Side-chain swaps in a nanobody directed at the nitrite reductase small subunit

The nanobody covers a surface made mostly of loops on its target, the small subunit of nitrite reductase (NADH) from Actinomycetota. Threonines and aliphatic side chains fill much of this patch, with aspartates and an arginine among them.

Target sequence: MTAIADPTWTLVGRVEDVPMLEGRTTAVDGRRIAIFRLPDGLAAIDAHCPHAAGPLADGIVADSCVTCPLHGRRFDLTTGLALNGDEAVAVHEIREEDGALWVRLA

Starting nanobody sequence: QVQLVETGGGLVQAGGSLRLSCAASGNISIFNVLGWYRQAPGKQRELVAAITSDGRTRYADSVQGRFTISRDNAKNAVYLQMNSLTPEDTAVYFCNALLMLASSPGGVERYWGQGTQVTVSS

Structure prediction before any mutation:
Amino acid sequence: MTAIADPTWTLVGRVEDVPMLEGRTTAVDGRRIAIFRLPDGLAAIDAHCPHAAGPLADGIVADSCVTCPLHGRRFDLTTGLALNGDEAVAVHEIREEDGALWVRLA
Amino acid sequence: QVQLVETGGGLVQAGGSLRLSCAASGNISIFNVLGWYRQAPGKQRELVAAITSDGRTRYADSVQGRFTISRDNAKNAVYLQMNSLTPEDTAVYFCNALLMLASSPGGVERYWGQGTQVTVSS
């Protein structure tokens, strides 16, 4: 039903705290998560690039992808797959309810 | 452990078509992403196409408009329809399944097939 009624969802902040086309790092159950605000919605992925542990929340966001700032691995925020390699990151569920952001780990 | 087996590769002339199939030994509906990768000799393995559990698709720029990924959960199969083939499409094609699993190191588990050769002659 709603995220507030389901204990598998974790409150992680407010939508206004994530500027458009930017990322922010948060934690859910000890796991570091990067949250992104996109023109057509929200995305949540593991916070670190599997190639060299680059901080994905600091990456460039474009075309529903994020580019890791260390070595330029570009991840599709829908699939979690790298476009220029064979790496992948986990994609988590994210939901906005009354301005609050909720994440459920995949 | 899910096993993936690719079939449908072979030799085809440029401009031709092939349909690749990937049969899974288990229920494919549990996977968050299913996809096809390819690897040409001396090159890195690259993503060709992916499909999510809710049916959204993504394609490499080099194949957009020519290739179509699809899935059939009832048959536990993933397909790649390849049209307008060129010699640059020559590669071993691999089926891949991705399970997002929070308890796994790195948050994902990947399952790969052994690959099927596609050769496009000019």

Every structure and every effect on binding described here is a computational prediction rather than a measurement. Numbering runs sequentially along each chain and follows no antibody scheme. Target residues are labelled as such, and all others belong to the binder.

In the starting model, V33 of CDR1 rests on target T79 and L81. In CDR2, R56 lies against target T78, and R58 forms a salt bridge with target D76. The framework also takes part, with L47 on target L81 and both Y37 and R45 at target D86. CDR3 lays M100 across target A90, V91 and A106 and sets V108 on target A90, while A102 and R110 hydrogen bond to target R31 and D86, respectively. Each mutant is made from, and compared with, the baseline, meaning the best design so far.

Mutant 1. R56K with R110Y is predicted to be severely damaging. In the baseline, R56 touches target T78, while R110 hydrogen bonds to the backbone of target D86 and leans on target A88. The mutant cannot be placed reliably on the target. Tyrosine may be a poor substitute for arginine beside this acidic loop, but the two swaps cannot be judged separately.

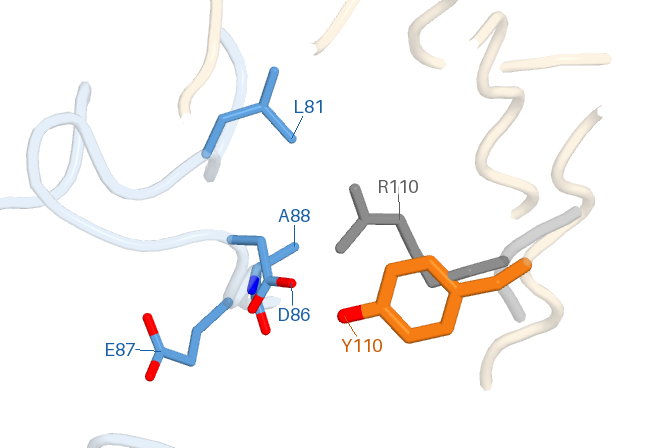
R110Y is overlaid on the baseline pose near target L81, D86, E87 and A88, with the old side chain gray, the new one orange and target residues blue. Only one of the repeated predictions is pictured each time, with dashes for its possible hydrogen bonds; the description keeps to bonds found in a majority of the models.

Mutant 2. G106L, in CDR3, ranks higher and becomes the baseline. Like the glycine, the leucine only grazes target R31 and D46, so its own contacts do not explain the gain. Nearby, A102 now meets target L105 and V108 meets target V89, which suggests that replacing a flexible glycine helps the loop settle.

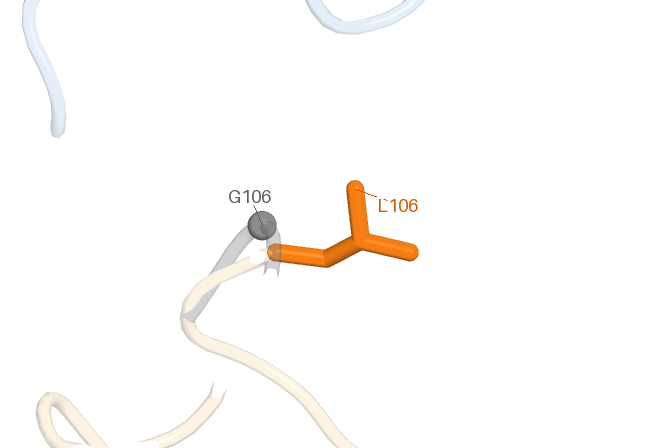
G106L is shown with no target residue close enough to be drawn.

Mutant 3. R58Q is predicted to diminish binding. The arginine pairs with target D76 and hydrogen bonds to target T78. Glutamine still touches target D76 and moves its hydrogen bond to target T79, but a neutral amide cannot form the salt bridge, which is the likely cost.

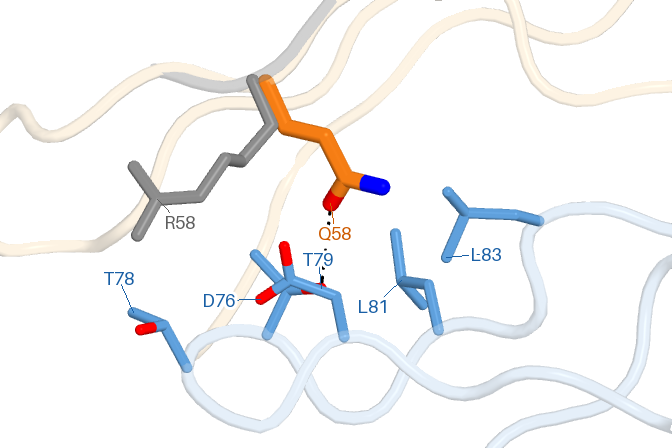
R58Q is shown with target D76, T78, T79, L81 and L83.

Mutant 4. With R56L and R110M, the modelled interaction gets much weaker. L56 scarcely reaches target T78, on which the arginine rests. M110 lies on target A88 and loses the hydrogen bond to the backbone of target D86. New contacts from V108 to target A88 and from W112 to target D86 do not compensate. The loss of either arginine, or both, could be responsible.

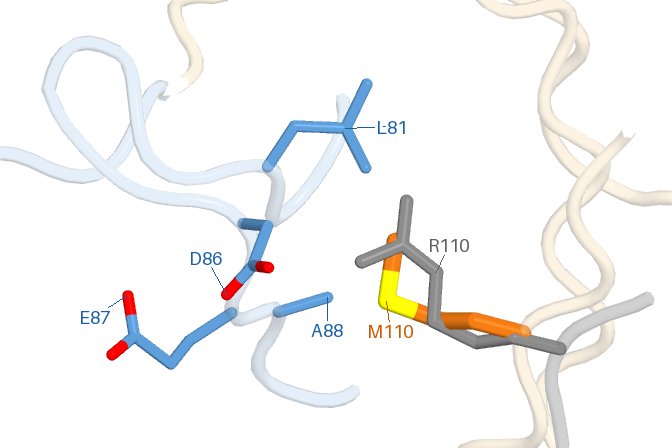
R110M is shown beside target L81, D86, E87 and A88.

Mutant 5. R56S, R58F, M100W and A102R together rank far lower. The original residues span the site, from target D76 and T78 at CDR2 to target A90, V91, R31 and the C-terminus at CDR3. No dependable arrangement of the complex emerges, so the loss cannot be traced to one swap.

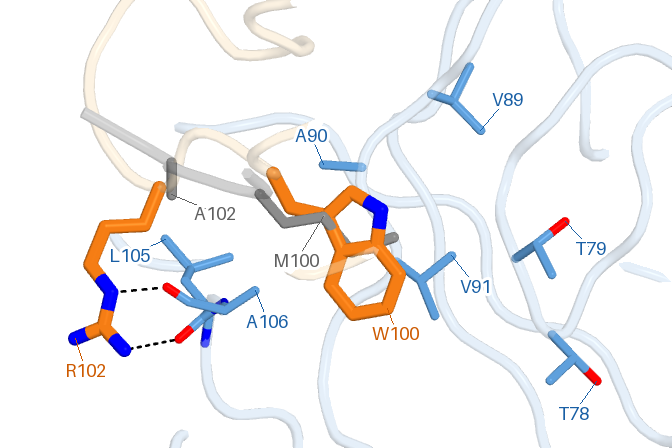
M100W and A102R are shown with target residues including V89, A90, V91, L105 and A106.

Mutant 6. R58Y ranks worse. The nanobody adopts a different pose, in which the tyrosine lies against target M1, L11 and A100 and hydrogen bonds to target R14. The arginine's bonds to target D76 and T78 are gone, and the shift suggests that they help hold this baseline in position.

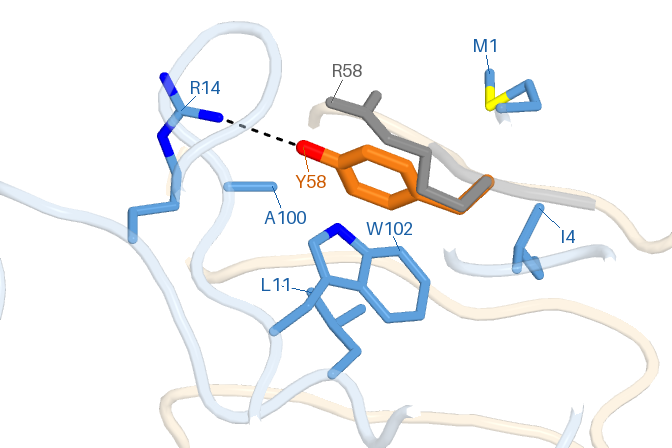
R58Y is shown near target M1, L11, R14 and A100, with the baseline binder overlaid on the new pose.

Mutant 7. A50L, in CDR2, is predicted to diminish binding sharply. The alanine just brushes target T79 and L81, and with leucine the binding mode becomes uncertain. The simplest inference is that this space holds a methyl group but not a larger, branched side chain. Light contact need not mean spare room.

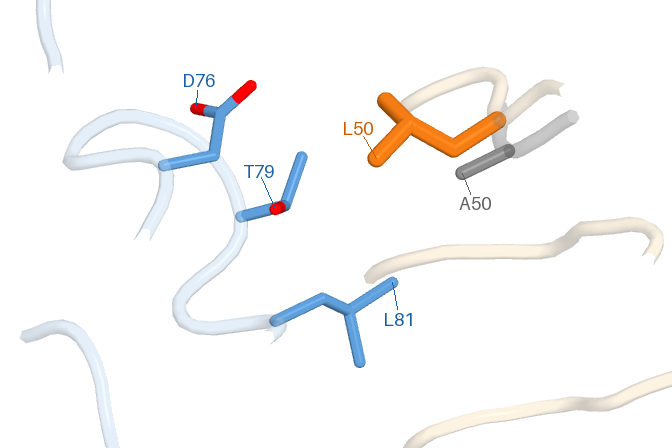
A50L is shown with target D76, T79 and L81.

Mutant 8. A50L combined with R58Y ranks far worse. Both the small residue facing target T79 and L81 and the charged partner of target D76 are replaced, and no reliable pose results. Each swap is unfavorable alone on this baseline, and neither rescues the other.

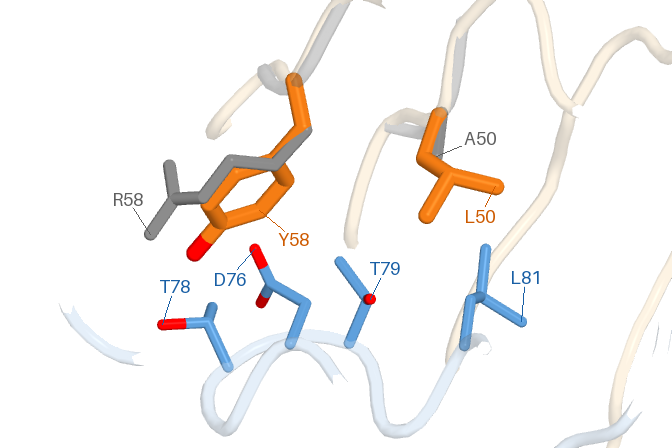
R58Y and A50L are overlaid on the baseline pose near target D76, T78, T79 and L81.

Mutant 9. R58K, L101I, S104Y and R110N are jointly predicted to be highly damaging. In the baseline, L101 and S104 only skim target A106 and R31, respectively, whereas the arginines bond to target D76, T78 and D86. Lysine keeps the charge but lacks arginine's broad hydrogen-bonding group, and asparagine is short and neutral. These are plausible causes, though the mutant's placement is too uncertain to check them.

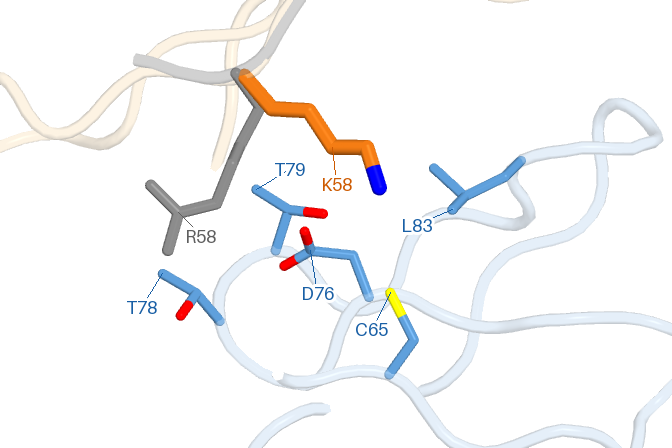
R58K is overlaid on the baseline pose near target C65, D76, T78, T79 and L83.

Mutant 10. S104D with L106N makes the modelled interaction much weaker. Both original residues sit at the fringe near target R31, with L106 also near target D46. Such faint contacts do not explain the result, and the mutant yields no trustworthy pose. An effect on the shape of CDR3 is possible.

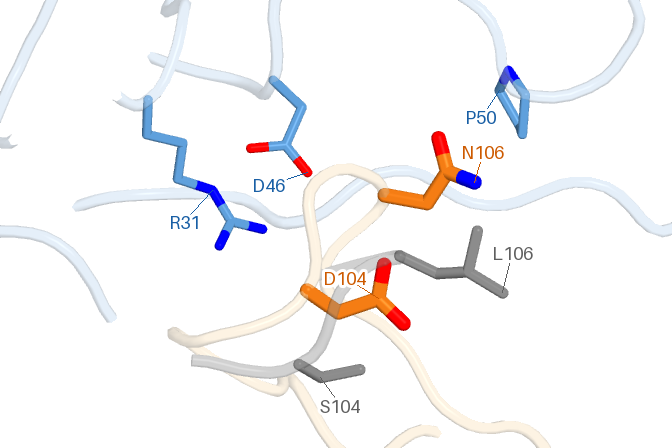
L106N and S104D are shown with target R31, D46 and P50.

Mutant 11. M100F with L106Y is predicted to boost binding, and both swaps enter the baseline. F100 keeps the methionine's place on target A90 and V91, while Y106 lies against target R31, which the leucine hardly reaches. The backbone hydrogen bond to target R31 passes from A102 to L101. R58 gains contact with target T79 and L98 with target A88, while Y37 leaves target D86 and A102 leaves target L105. Aromatic rings suit both a nonpolar patch and the flat face of an arginine, so either swap could contribute.

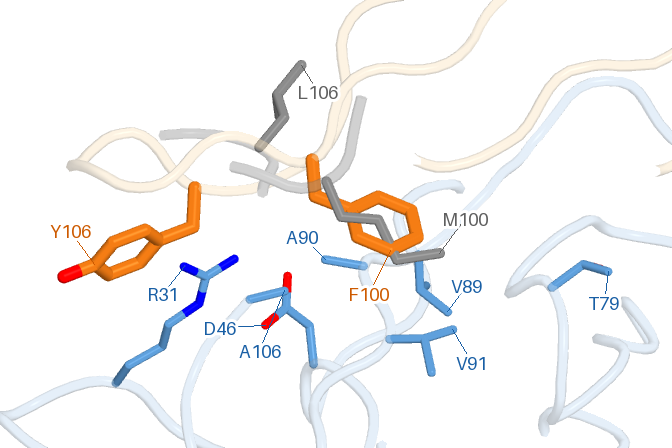
M100F and L106Y are shown with target residues including R31, D46, A90 and V91.

Mutant 12. A102R is predicted to be tolerated, ranking about level with the baseline, and is not carried forward. The alanine has only marginal contact with target R31 and A106, whereas the arginine hydrogen bonds to the backbone of target A106. A bond at the edge of the site may add little because water competes for it.

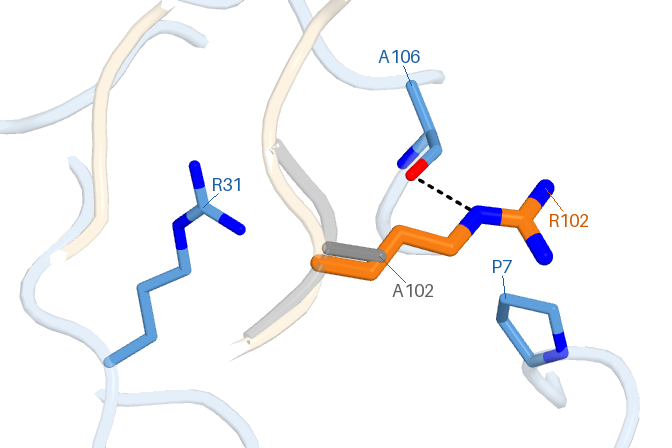
A102R is shown with target P7, R31 and A106.

Mutant 13. R58Y, now on the baseline carrying F100 and Y106, ranks lower. Here the tyrosine stays at the site, lying on target D76 and L83, and F100 additionally reaches target A106. This packing apparently does not repay the loss of the salt bridge to target D76 and the hydrogen bond to target T78.

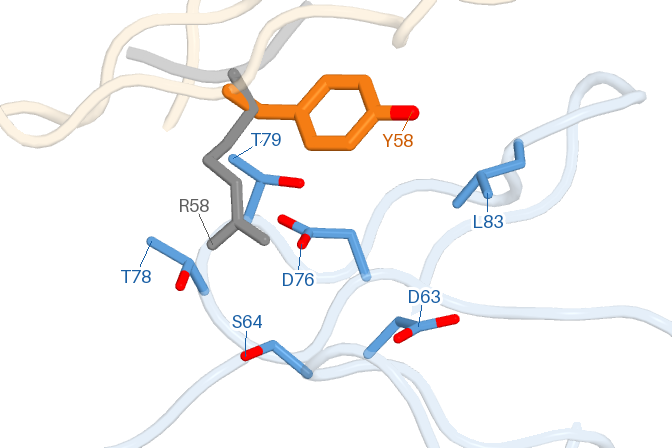
R58Y is shown with target residues including D76, T78, T79 and L83.

Mutant 14. L34V with A102R is predicted to be damaging. R102 again bonds to the backbone of target A106 and also touches target P7. Position 34, in CDR1, makes no lasting target contact as either residue. Because A102R alone is neutral, L34V is the likelier cause, perhaps through altered packing within the nanobody. Consistent with an indirect effect, R58 trades its hydrogen bond to target T78 for one to the backbone of target D63.

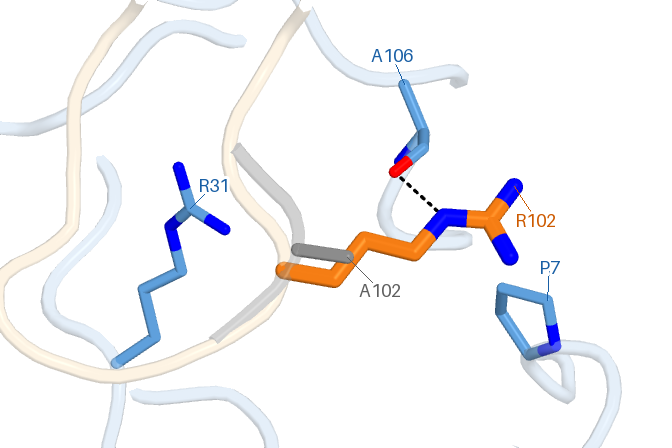
A102R is shown beside target P7, R31 and A106.

Mutant 15. R58Y, L98Y, A102R and S104R together are predicted to be advantageous, and all four join the baseline. Y58 gives up the salt bridge and lies on target D76 and L83. Y98 keeps the leucine's contact with target A88 and adds target L81. R102 bonds to the backbone of target A106, and R104 just reaches target G30, where the serine has no steady partner. The framework also changes its hold: R45 loses its salt bridge to target D86, but Y37, R45 and L47 gain hydrogen bonds to the backbone of target A82, G85 and L83, respectively. Since R58Y alone ranks lower and A102R alone is neutral, the gain presumably involves L98Y, S104R or cooperation among the swaps.

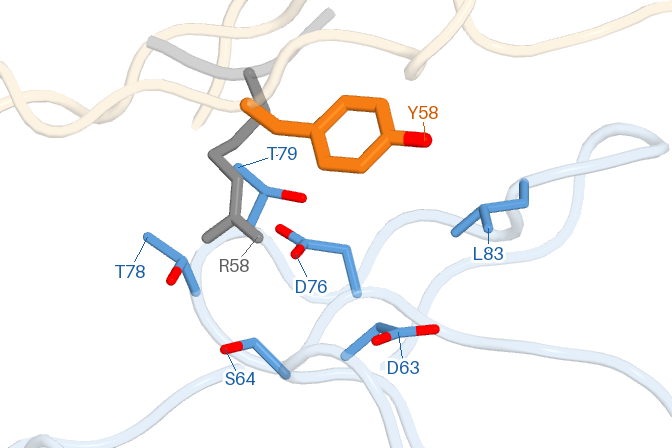
R58Y is shown among target D63, S64, D76, T78, T79 and L83.

Mutant 16. V33H, T52I, R56S and F100I together rank far worse. In the baseline, the first three positions cover target T78, T79 and L81, and F100 covers target A90 and V91. The mutant has no well-defined pose. Disturbing both patches may be too much, but no single swap can be blamed from this result.

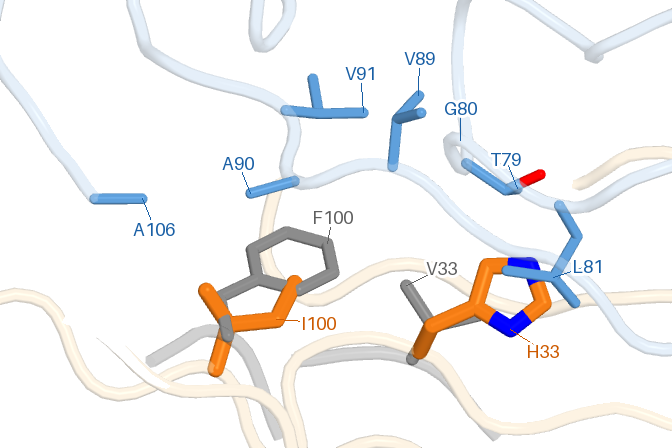
F100I and V33H are overlaid on the baseline pose near target T79, L81, A90 and V91.

Mutant 17. With F100I alone, the modelled interaction gets much weaker. Phenylalanine spans target A90 and V91, whereas isoleucine reaches only the former. V108 also loses target V89, and R110 loses its salt bridge to target D86. New hydrogen bonds from Y98 and R110 to the backbone of target T79 and E87, respectively, do not offset this. A shorter, β-branched side chain seems unable to cover a patch that both methionine and phenylalanine span.

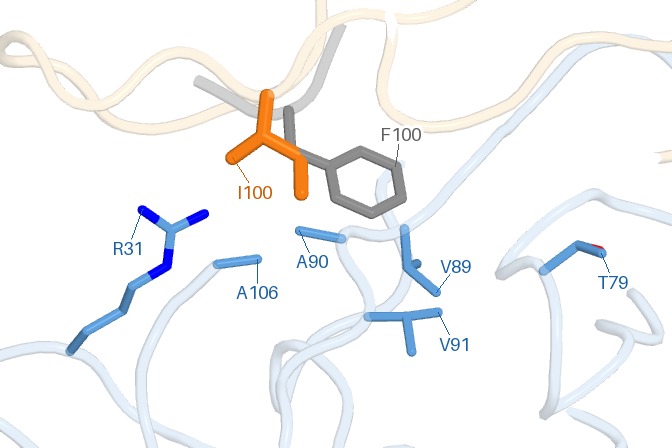
F100I is shown with target residues including V89, A90, V91 and A106.

Mutant 18. F100W with V108L is predicted to diminish binding. W100 retains target A90 and V91 and adds target V89, but L108 keeps only target A88, where the valine also covers target V89 and A90. Y106 moves from target R31 to target D46 and H48. Two enlarged side chains may compete for the same surface, although their effects are not separated.

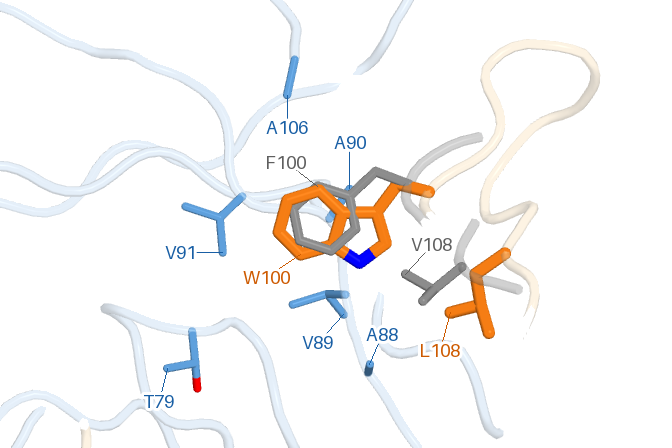
F100W and V108L are shown with target residues including A88, V89, A90 and V91.

The best design overall is mutant 15, which ranks far higher than the starting nanobody and has a confidently predicted interface. Relative to the start, it carries R58Y, L98Y, M100F, A102R, S104R and G106Y.

Final nanobody sequence: QVQLVETGGGLVQAGGSLRLSCAASGNISIFNVLGWYRQAPGKQRELVAAITSDGRTYYADSVQGRFTISRDNAKNAVYLQMNSLTPEDTAVYFCNAYLFLRSRPYGVERYWGQGTQVTVSS

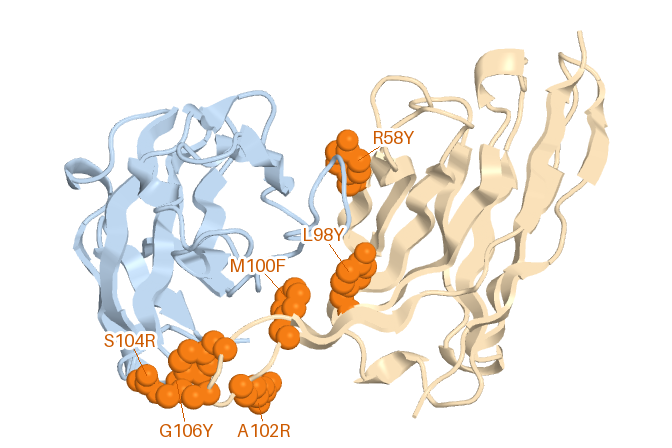
The whole final complex is shown with the target pale blue, the binder pale orange and side chains that differ from the start as orange spheres.

The predictions favor a binder that covers the target's nonpolar loop residues and hydrogen bonds to the backbone between them. Position 100 is best served by a hydrophobic side chain that spans target A90 and V91, as phenylalanine does, alongside a compact V108 on target A88 to A90. V33, L47, a small A50, T52, R56 and Y98 cover target T78, T79 and L81. Framework residues Y37, R45 and L47 hold the backbone of target A82 to G85, R110 supplies a positive charge at target D86, and Y106 sets a ring against target R31. At position 58, arginine opposite target D76 is preferred in single swaps, and tyrosine succeeds only in company with Y98, R102 and R104.

The predictions argue against leucine at 50, isoleucine at 100 and probably valine at 34. They also disfavor replacing R56 or R110, pairing D104 with N106, and enlarging positions 100 and 108 together, although that evidence comes only from combined swaps.